The target is an archaeal protein containing an AsnC/Lrp ligand binding domain, a fold found in transcription regulators. The site is one face of a helix and the strand beside it, and the binder is a nanobody of 113 residues.

Target sequence: MAEAYVLINCDLGTEDGVIKELKSISGVSEVKGVFGVYDVIAKVNAPSESDIKKVIAKIRSMSSIKSSLTMMVIEGQGD

Starting nanobody: QVQLQESGGGLVQPGGSLRLSCAASGTIFSLNSMGWYRQAPGKERELVASIESIGFAVYAESVEGRFTISRDNVKNTLYLQMNSLKPEDTAMYYCRDGENNSWGQGTQVTVSS

Computed backbone of the complex, before any changes:
Amino acid sequence: MAEAYVLINCDLGTEDGVIKELKSISGVSEVKGVFGVYDVIAKVNAPSESDIKKVIAKIRSMSSIKSSLTMMVIEGQGD
Amino acid sequence: QVQLQESGGGLVQPGGSLRLSCAASGTIFSLNSMGWYRQAPGKERELVASIESIGFAVYAESVEGRFTISRDNVKNTLYLQMNSLKPEDTAMYYCRDGENNSWGQGTQVTVSS
């Protein structure tokens, strides 16, 4: 299984709707609103890195998302 | 005042290639998530490809393996290399700066024999 964390900025006032929609996407296992430079963090799990990219493409199709930063998890590091 | 100007569209035969460019000004291009979107007649605008500021790229399933998004942060230019073009790729192609919610005017791509 591959894993990634996606930091997301969205249009002002759309955070609750973005969070709900993110939770409905297959492969998105956790979504949290956060404070700081980004508005939302999402955890993505999928069978492969290629499948992670498909999930992120669905995320980027949402019109309320302004930008994102994707961090692929390095398996085994920090165990 | 972000300005985005697309170019490189045209008429091409099935199986052909085109390279789209989007020149950006009025923004700190290197910090922005950028994308290519397209809209065919009678359809909703859809994501084709998106690239993060640090180069992570994603694609719509319909174009994966055929299209490549890239950015040149020195020239403030976004590219879309389109190979193995199909009639269903016919659309107006738009460049988007997501950080500024800015769109270009579009460049037409037509794939027909």
């Amino acid at each position: 299984m591959a894993e990634a964390y996606v930091l997301i900025n969205c249009d002002l006032g759309t955070e609750d709707g973005v969070i709900k929609e993110l939770k409905s996407i297959s492969g998105v296992s956790e979504v949290k609103g956060v404070f700081g430079v980004y508005d939302v963090i999402a955890k993505v799990n999928a069978p492969s890195e290629s499948d992670i990219k498909k999930v992120i493409a669905k995320i980027r199709s949402m019109s309320s998302i302004k930008s994102s930063l994707t961090m692929m998890v390095i398996e085994g590091q920090g165990d | 005042q972000v300005q985005l100007q697309e170019s490189g569209g045209g008429l091409v035969q099935p199986g052909g290639s085109l390279r789209l460019s989007c020149a950006a000004s009025g923004t700190i291009f290197s910090l922005n998530s950028m994308g290519w979107y397209r809209q065919a007649p009678g359809k909703e605008r859809e994501l084709v490809a998106s690239i993060e500021s640090i180069g992570f790229a994603v694609y719509a399933e319909s174009v994966e393996g055929r299209f490549t998004i890239s950015r040149d942060n020195v020239k403030n230019t976004l590219y879309l290399q389109m190979n193995s073009l199909k009639p269903e790729d016919t659309a107006m192609y738009y460049c988007r700066d997501g950080e500024n919610n800015s769109w270009g005017q579009g460049t037409q791509v037509t794939v027909s024999s």

Residues are numbered sequentially along each chain, without an antibody numbering scheme. All structures and binding outcomes here are computed, and none has been measured.

At the start, the binder's CDR2 makes most of the contacts. Its F56 and V58 rest against the target helix at K53 and I56, its S50 hydrogen bonds to target R60, and its E52 and I54 meet the strand around L69. Framework residue L47 also lies against the helix, while S33 in CDR1 and R96 and E99 in CDR3 engage the target from I65 to S68. Each variant is built on the incumbent, the best design so far, and compared with it. Every substitution is in the nanobody.

Following S33T, S50Y and A57G, predicted binding to the target is greatly reduced. Originally, binder S33 hydrogen bonds to the backbone of target S68, S50 bonds to target R60, and the binder's A57 only grazes target K53. The variant has no reliable docked structure. A tyrosine may be too large for the space beside R60, but the three substitutions cannot be separated.

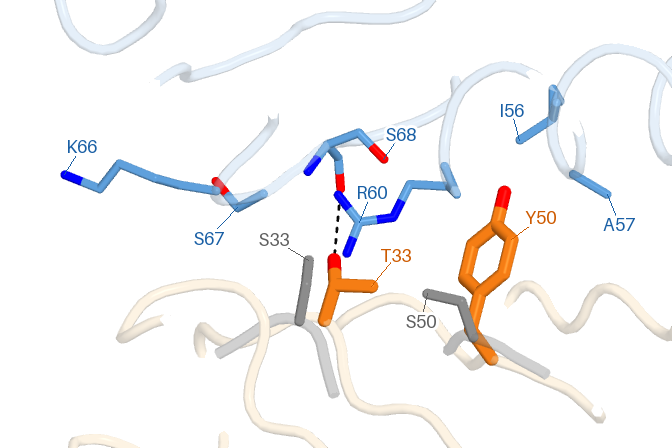
S33T and S50Y near target R60, S67 and S68, with old side chains in gray, new ones in orange and target residues in blue. Throughout, dashed lines are the polar contacts of just the one model drawn; the text follows the consensus of the predictions, so the two can differ.

S50T with G98N likely makes the nanobody a much looser binder than the incumbent. Threonine keeps a hydroxyl that could bond to target R60 but adds a methyl branch, while asparagine replaces a flexible glycine at the fringe of target K66. No dependable complex emerges, and either substitution could be responsible.

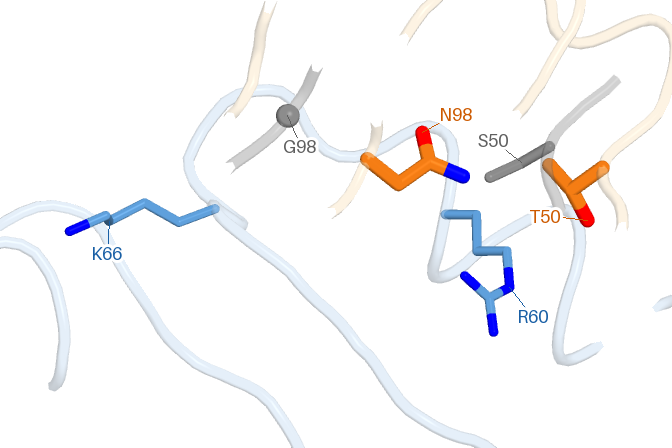
S50T and G98N with target R60 and K66.

When G98F is introduced alone, binding is predicted to be greatly weakened. The glycine has almost no contact with target K66 to lose, yet the variant cannot be placed with confidence. In this sequence, CDR3 may need the flexibility of glycine or lack room for a ring.

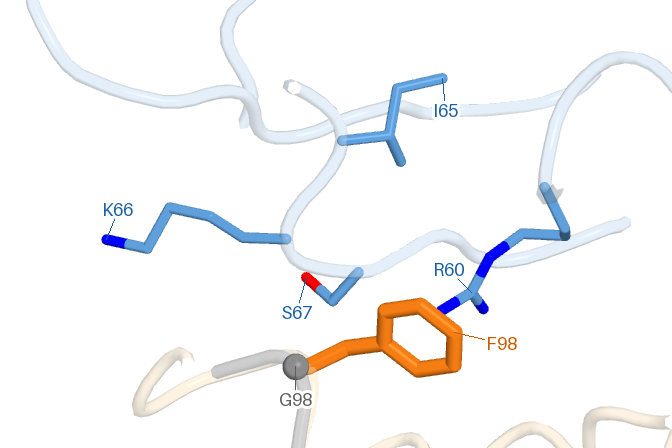
G98F laid onto the incumbent's pose, beside target R60, I65, K66 and S67.

Following S50R and A57Q, modelled binding drops sharply. Arginine puts a long, positively charged side chain where serine accepted a hydrogen bond from target R60, so repulsion and crowding are both plausible. The binding position becomes uncertain, and a contribution from the glutamine cannot be excluded.

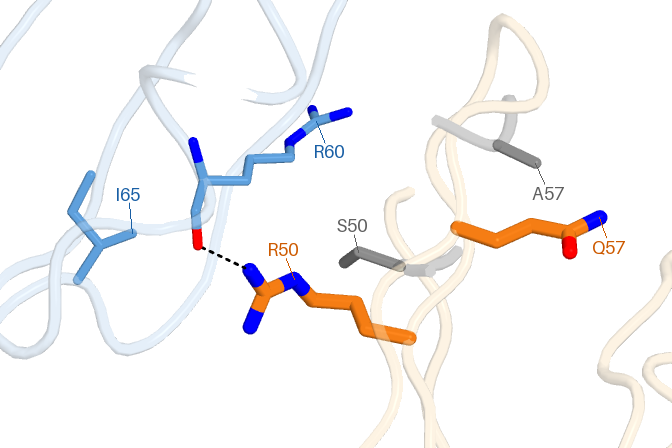
S50R and A57Q with target R60 and I65.

S33T on its own likely makes the binder neither tighter nor looser. Threonine preserves the serine's hydrogen bond to the backbone of target S68 and its contact with S67, and also reaches R60. This suggests that the first variant's loss involved its other substitutions. With no clear gain, the starting design remains the incumbent.

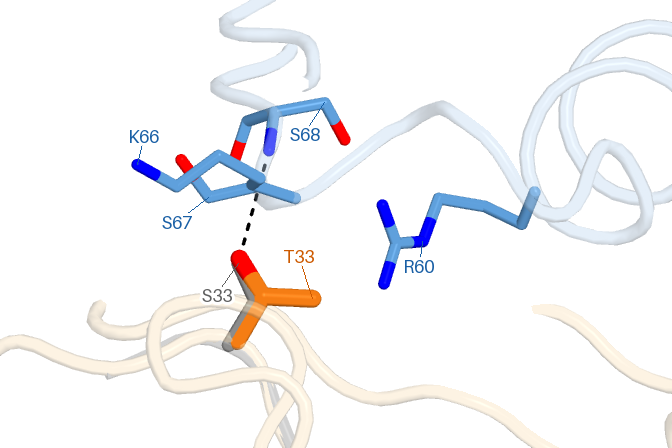
S33T among target R60, K66, S67 and S68.

When E52T is introduced, predicted binding is severely weakened. The glutamate lies along the target strand, hydrogen bonding to S68 and to both the side chain and backbone of T70. With threonine, no convincing complex forms. It is shorter and uncharged, and probably cannot stand in for a carboxylate next to this strand and the positive target R60.

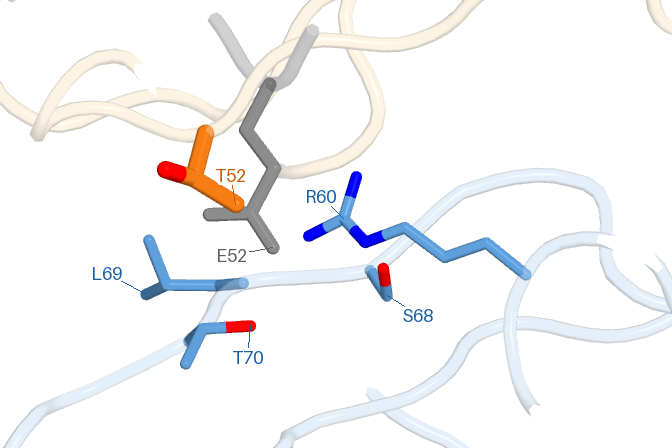
E52T beside target R60, S68, L69 and T70.

Following G98W, computed binding is reduced, though less drastically than with phenylalanine. Here too, the glycine's glancing contact with target K66 gives way to an uncertain pose. The starting design seems to accommodate a ring poorly here, but the contacts do not explain why the larger one costs less.

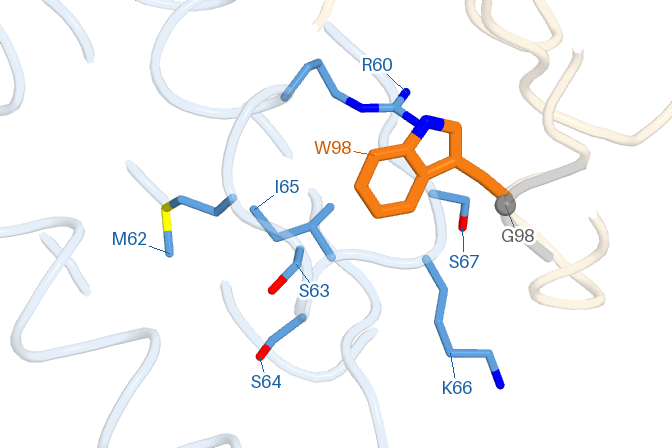
G98W laid onto the incumbent's pose, near target R60 and the stretch from M62 to S67.

E52Y with G98Y likely produces a far looser binder. The variant gives up the carboxylate that bonds to target S68 and T70 and again puts a ring beside target K66. It has no trustworthy docked structure. Both positions have already suffered from single substitutions, so both may contribute.

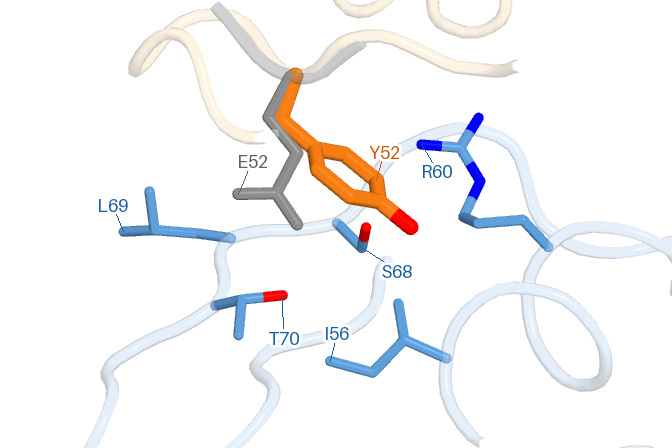
E52Y laid onto the incumbent's pose, with target I56, R60, S68, L69 and T70.

When F56N, A57Q and V58L are introduced together, binding is expected to be much weaker. Binder F56 spans helix and strand, touching target K53, I56, T70 and M72, with V58 alongside it on the helix. A small polar asparagine would cover this largely nonpolar patch poorly. That is a reasonable suspect, although the variant yields no reliable complex and changes three neighbors at once.

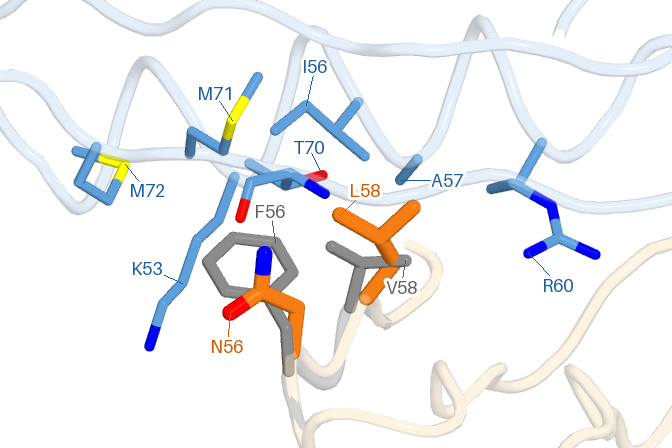
F56N and V58L laid onto the incumbent's pose, near target K53, I56, A57, R60, T70 and M72.

Following S33T, S50Q and R96I, predicted binding falls steeply. Glutamine lengthens the side chain facing target R60, and isoleucine cannot reproduce the arginine's hydrogen bond to the backbone of target I65. The variant does not dock convincingly. Since S33T is tolerated alone, suspicion falls on the other two.

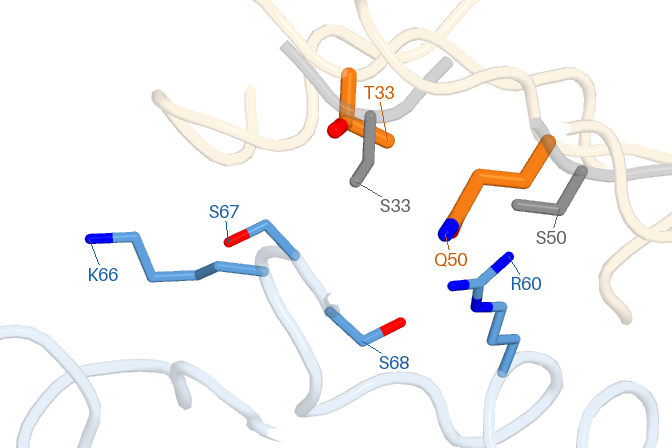
S33T and S50Q with target R60, K66, S67 and S68.

Y59W with G98F likely makes the nanobody a much looser binder. Binder Y59 only brushes target A57, and no dependable pose shows what tryptophan does in its place. G98F alone already causes a large predicted loss, so the main lesson is that Y59W does not rescue it.

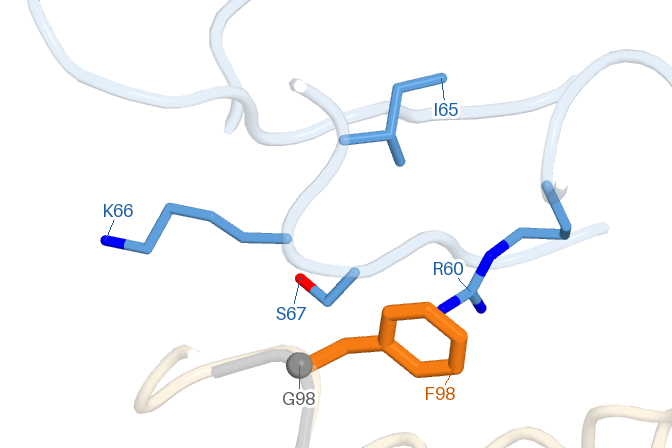
G98F laid onto the incumbent's pose, alongside target R60, I65, K66 and S67.

When F56S, V58L and R96Q are introduced, modelled binding is greatly weakened. Serine removes the ring over target I56 and M72, leucine reshapes the adjacent helix contact, and glutamine shortens the side chain that reached target I65. The pose is again uncertain. The result fits a need for nonpolar bulk at binder position 56 without isolating it.

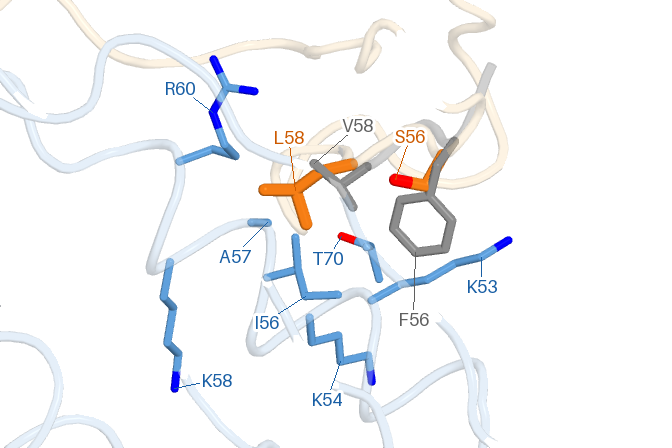
F56S and V58L laid onto the incumbent's pose, near target K53, I56, A57, R60 and T70.

Following S33L, S53A and G98F, predicted binding is enhanced. Leucine gives up the hydrogen bond to target S68 but lies against R60 and S67, and F98 now rests on target K66. Both can offer nonpolar surface to the long stems of these basic side chains. Binder position 53 makes no steady contact before or after.

The rest of the interface shifts too. Binder S50 trades packing on target R60 for a backbone hydrogen bond to it, V58 reaches R60, and E52 now forms a salt bridge with it. The bonds from binder E52 to target S68 and from binder R96 to target I65 are lost. G98F, so costly alone, is evidently acceptable alongside S33L and S53A, though no single substitution can take the credit. This variant becomes the incumbent.

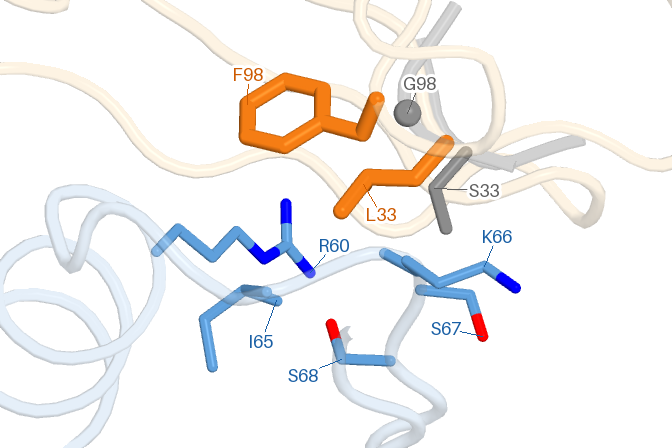
S33L and G98F with target R60, I65, K66, S67 and S68.

E52D with E99R likely makes a far tighter binder than the new incumbent. Aspartate keeps the salt bridge to target R60, the contact with L69 and the hydrogen bond to the T70 backbone, while giving up contact with S68 and the bond to the T70 side chain. Binder F56 gains a backbone hydrogen bond to R60, so the shorter acid may let CDR2 settle more snugly around that arginine.

R99 retains the glutamate's backbone-to-backbone hydrogen bond with target K66, which does not require a particular side chain. The contacts do not reveal whether the charge reversal helps. Both substitutions are carried forward.

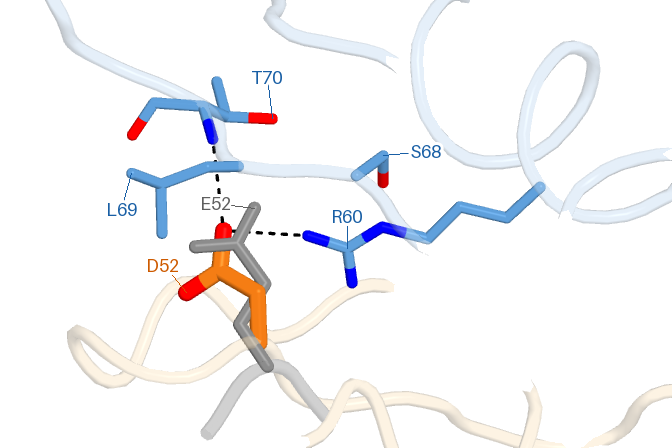
E52D beside target R60, S68, L69 and T70.

When A57S is introduced, predicted binding is left essentially unchanged. Alanine and serine both only skim target K53 and R60, and the added hydroxyl finds no bonding partner on the target. The incumbent keeps its alanine.

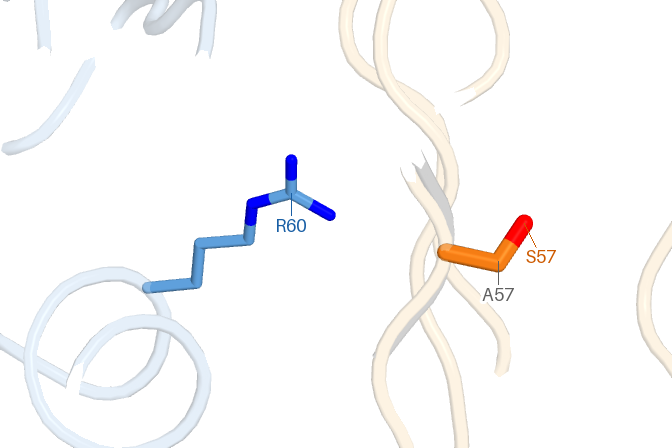
A57S near target R60.

Following Y59D, computed binding is enhanced. Both tyrosine and aspartate make only marginal contact with target A57, so direct contacts do not account for the gain. A negative charge might suit a helix carrying K53, K54 and R60 from a distance, but that is conjecture. Y59D joins the incumbent.

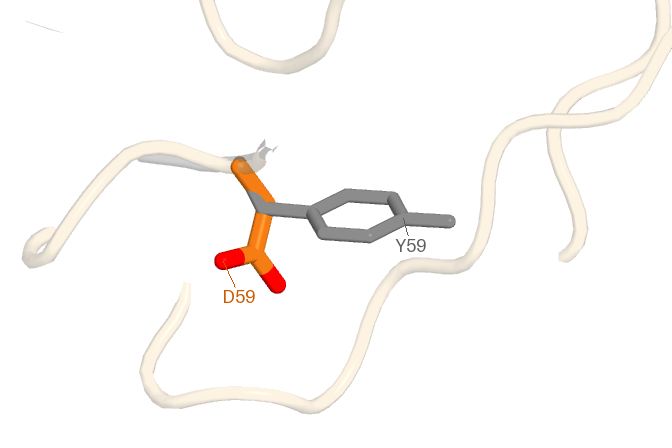
Y59D, with no target residue close enough to be drawn.

V58W with F98Y likely makes a much looser binder. Valine fits against target K53, I56, A57 and R60. Tryptophan adds a hydrogen bond to the K53 backbone but loses I56 and R60, suggesting that it is too large to nestle against the helix. Y98 bonds to the backbone of target R60, which F98 only grazes in the incumbent. The new hydrogen bonds do not rescue the pair, and the cost cannot be assigned to either substitution alone.

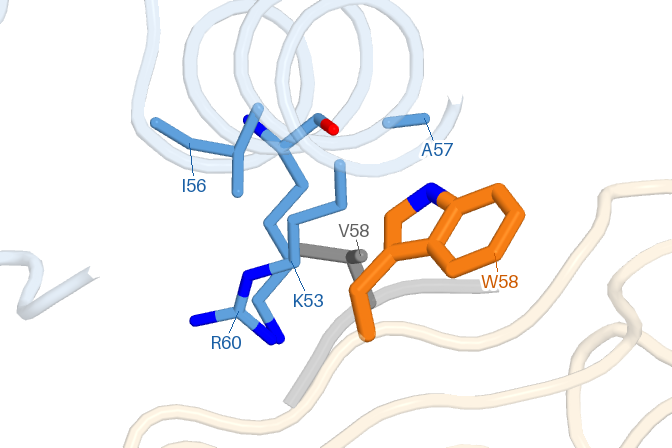
V58W against target K53, I56, A57 and R60.

When S50N is introduced, binding is predicted to be weakened. Asparagine still hydrogen bonds to target R60, but the serine's additional backbone bond disappears, and binder L47 and V58 both lose contact with that arginine. New bonds from binder L31 to target S67 and from binder R99 to target N9 do not compensate. The larger side chain probably disturbs the close fit around R60, consistent with the predicted losses in every other variant that enlarges position 50.

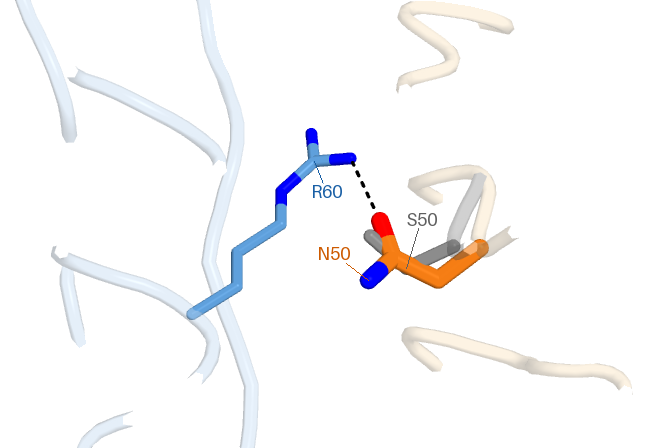
S50N beside target R60.

The best design overall is therefore the Y59D variant, which carries S33L, E52D, S53A, Y59D, G98F and E99R. It is predicted to bind far better than the starting nanobody, and its interface is modelled with confidence.

Final nanobody: QVQLQESGGGLVQPGGSLRLSCAASGTIFSLNLMGWYRQAPGKERELVASIDAIGFAVDAESVEGRFTISRDNVKNTLYLQMNSLKPEDTAMYYCRDFRNNSWGQGTQVTVSS

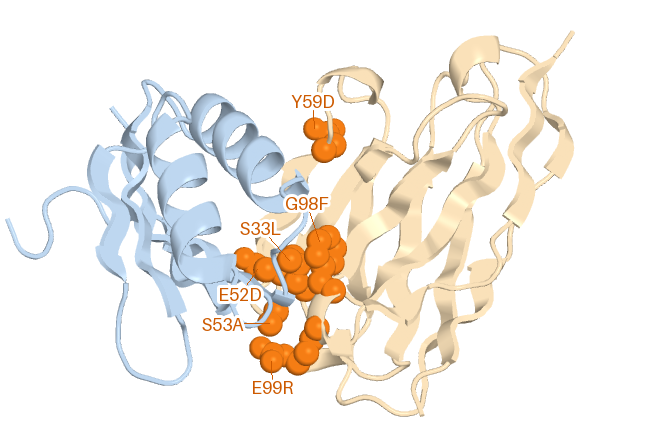
The whole final complex, with the target in pale blue, the binder in pale orange and the side chains that differ from the start as orange spheres.

Above all, the predictions favor a binder that closely surrounds target R60. That means a small serine at binder position 50, an acid at 52 that pairs with R60 and bonds to the target T70 backbone, and nonpolar support from L33 and L47. The best design uses aspartate at 52, together with an arginine at 99 whose backbone pairs with target K66. The neighboring patch around target I56, L69 and M72 appears to want hydrophobic side chains, supplied by the binder's I54, the ring of F56 and the compact V58.

At the margins, the predictions favor aspartate over tyrosine at binder position 59 and accept alanine or serine at 57. They argue against enlarging 50 or removing the acid at 52 and, less directly, against a small polar residue at 56 or a bulky one at 58. A ring at 98 is best avoided as an isolated substitution, since phenylalanine fares well there only in designs that also carry S33L and S53A.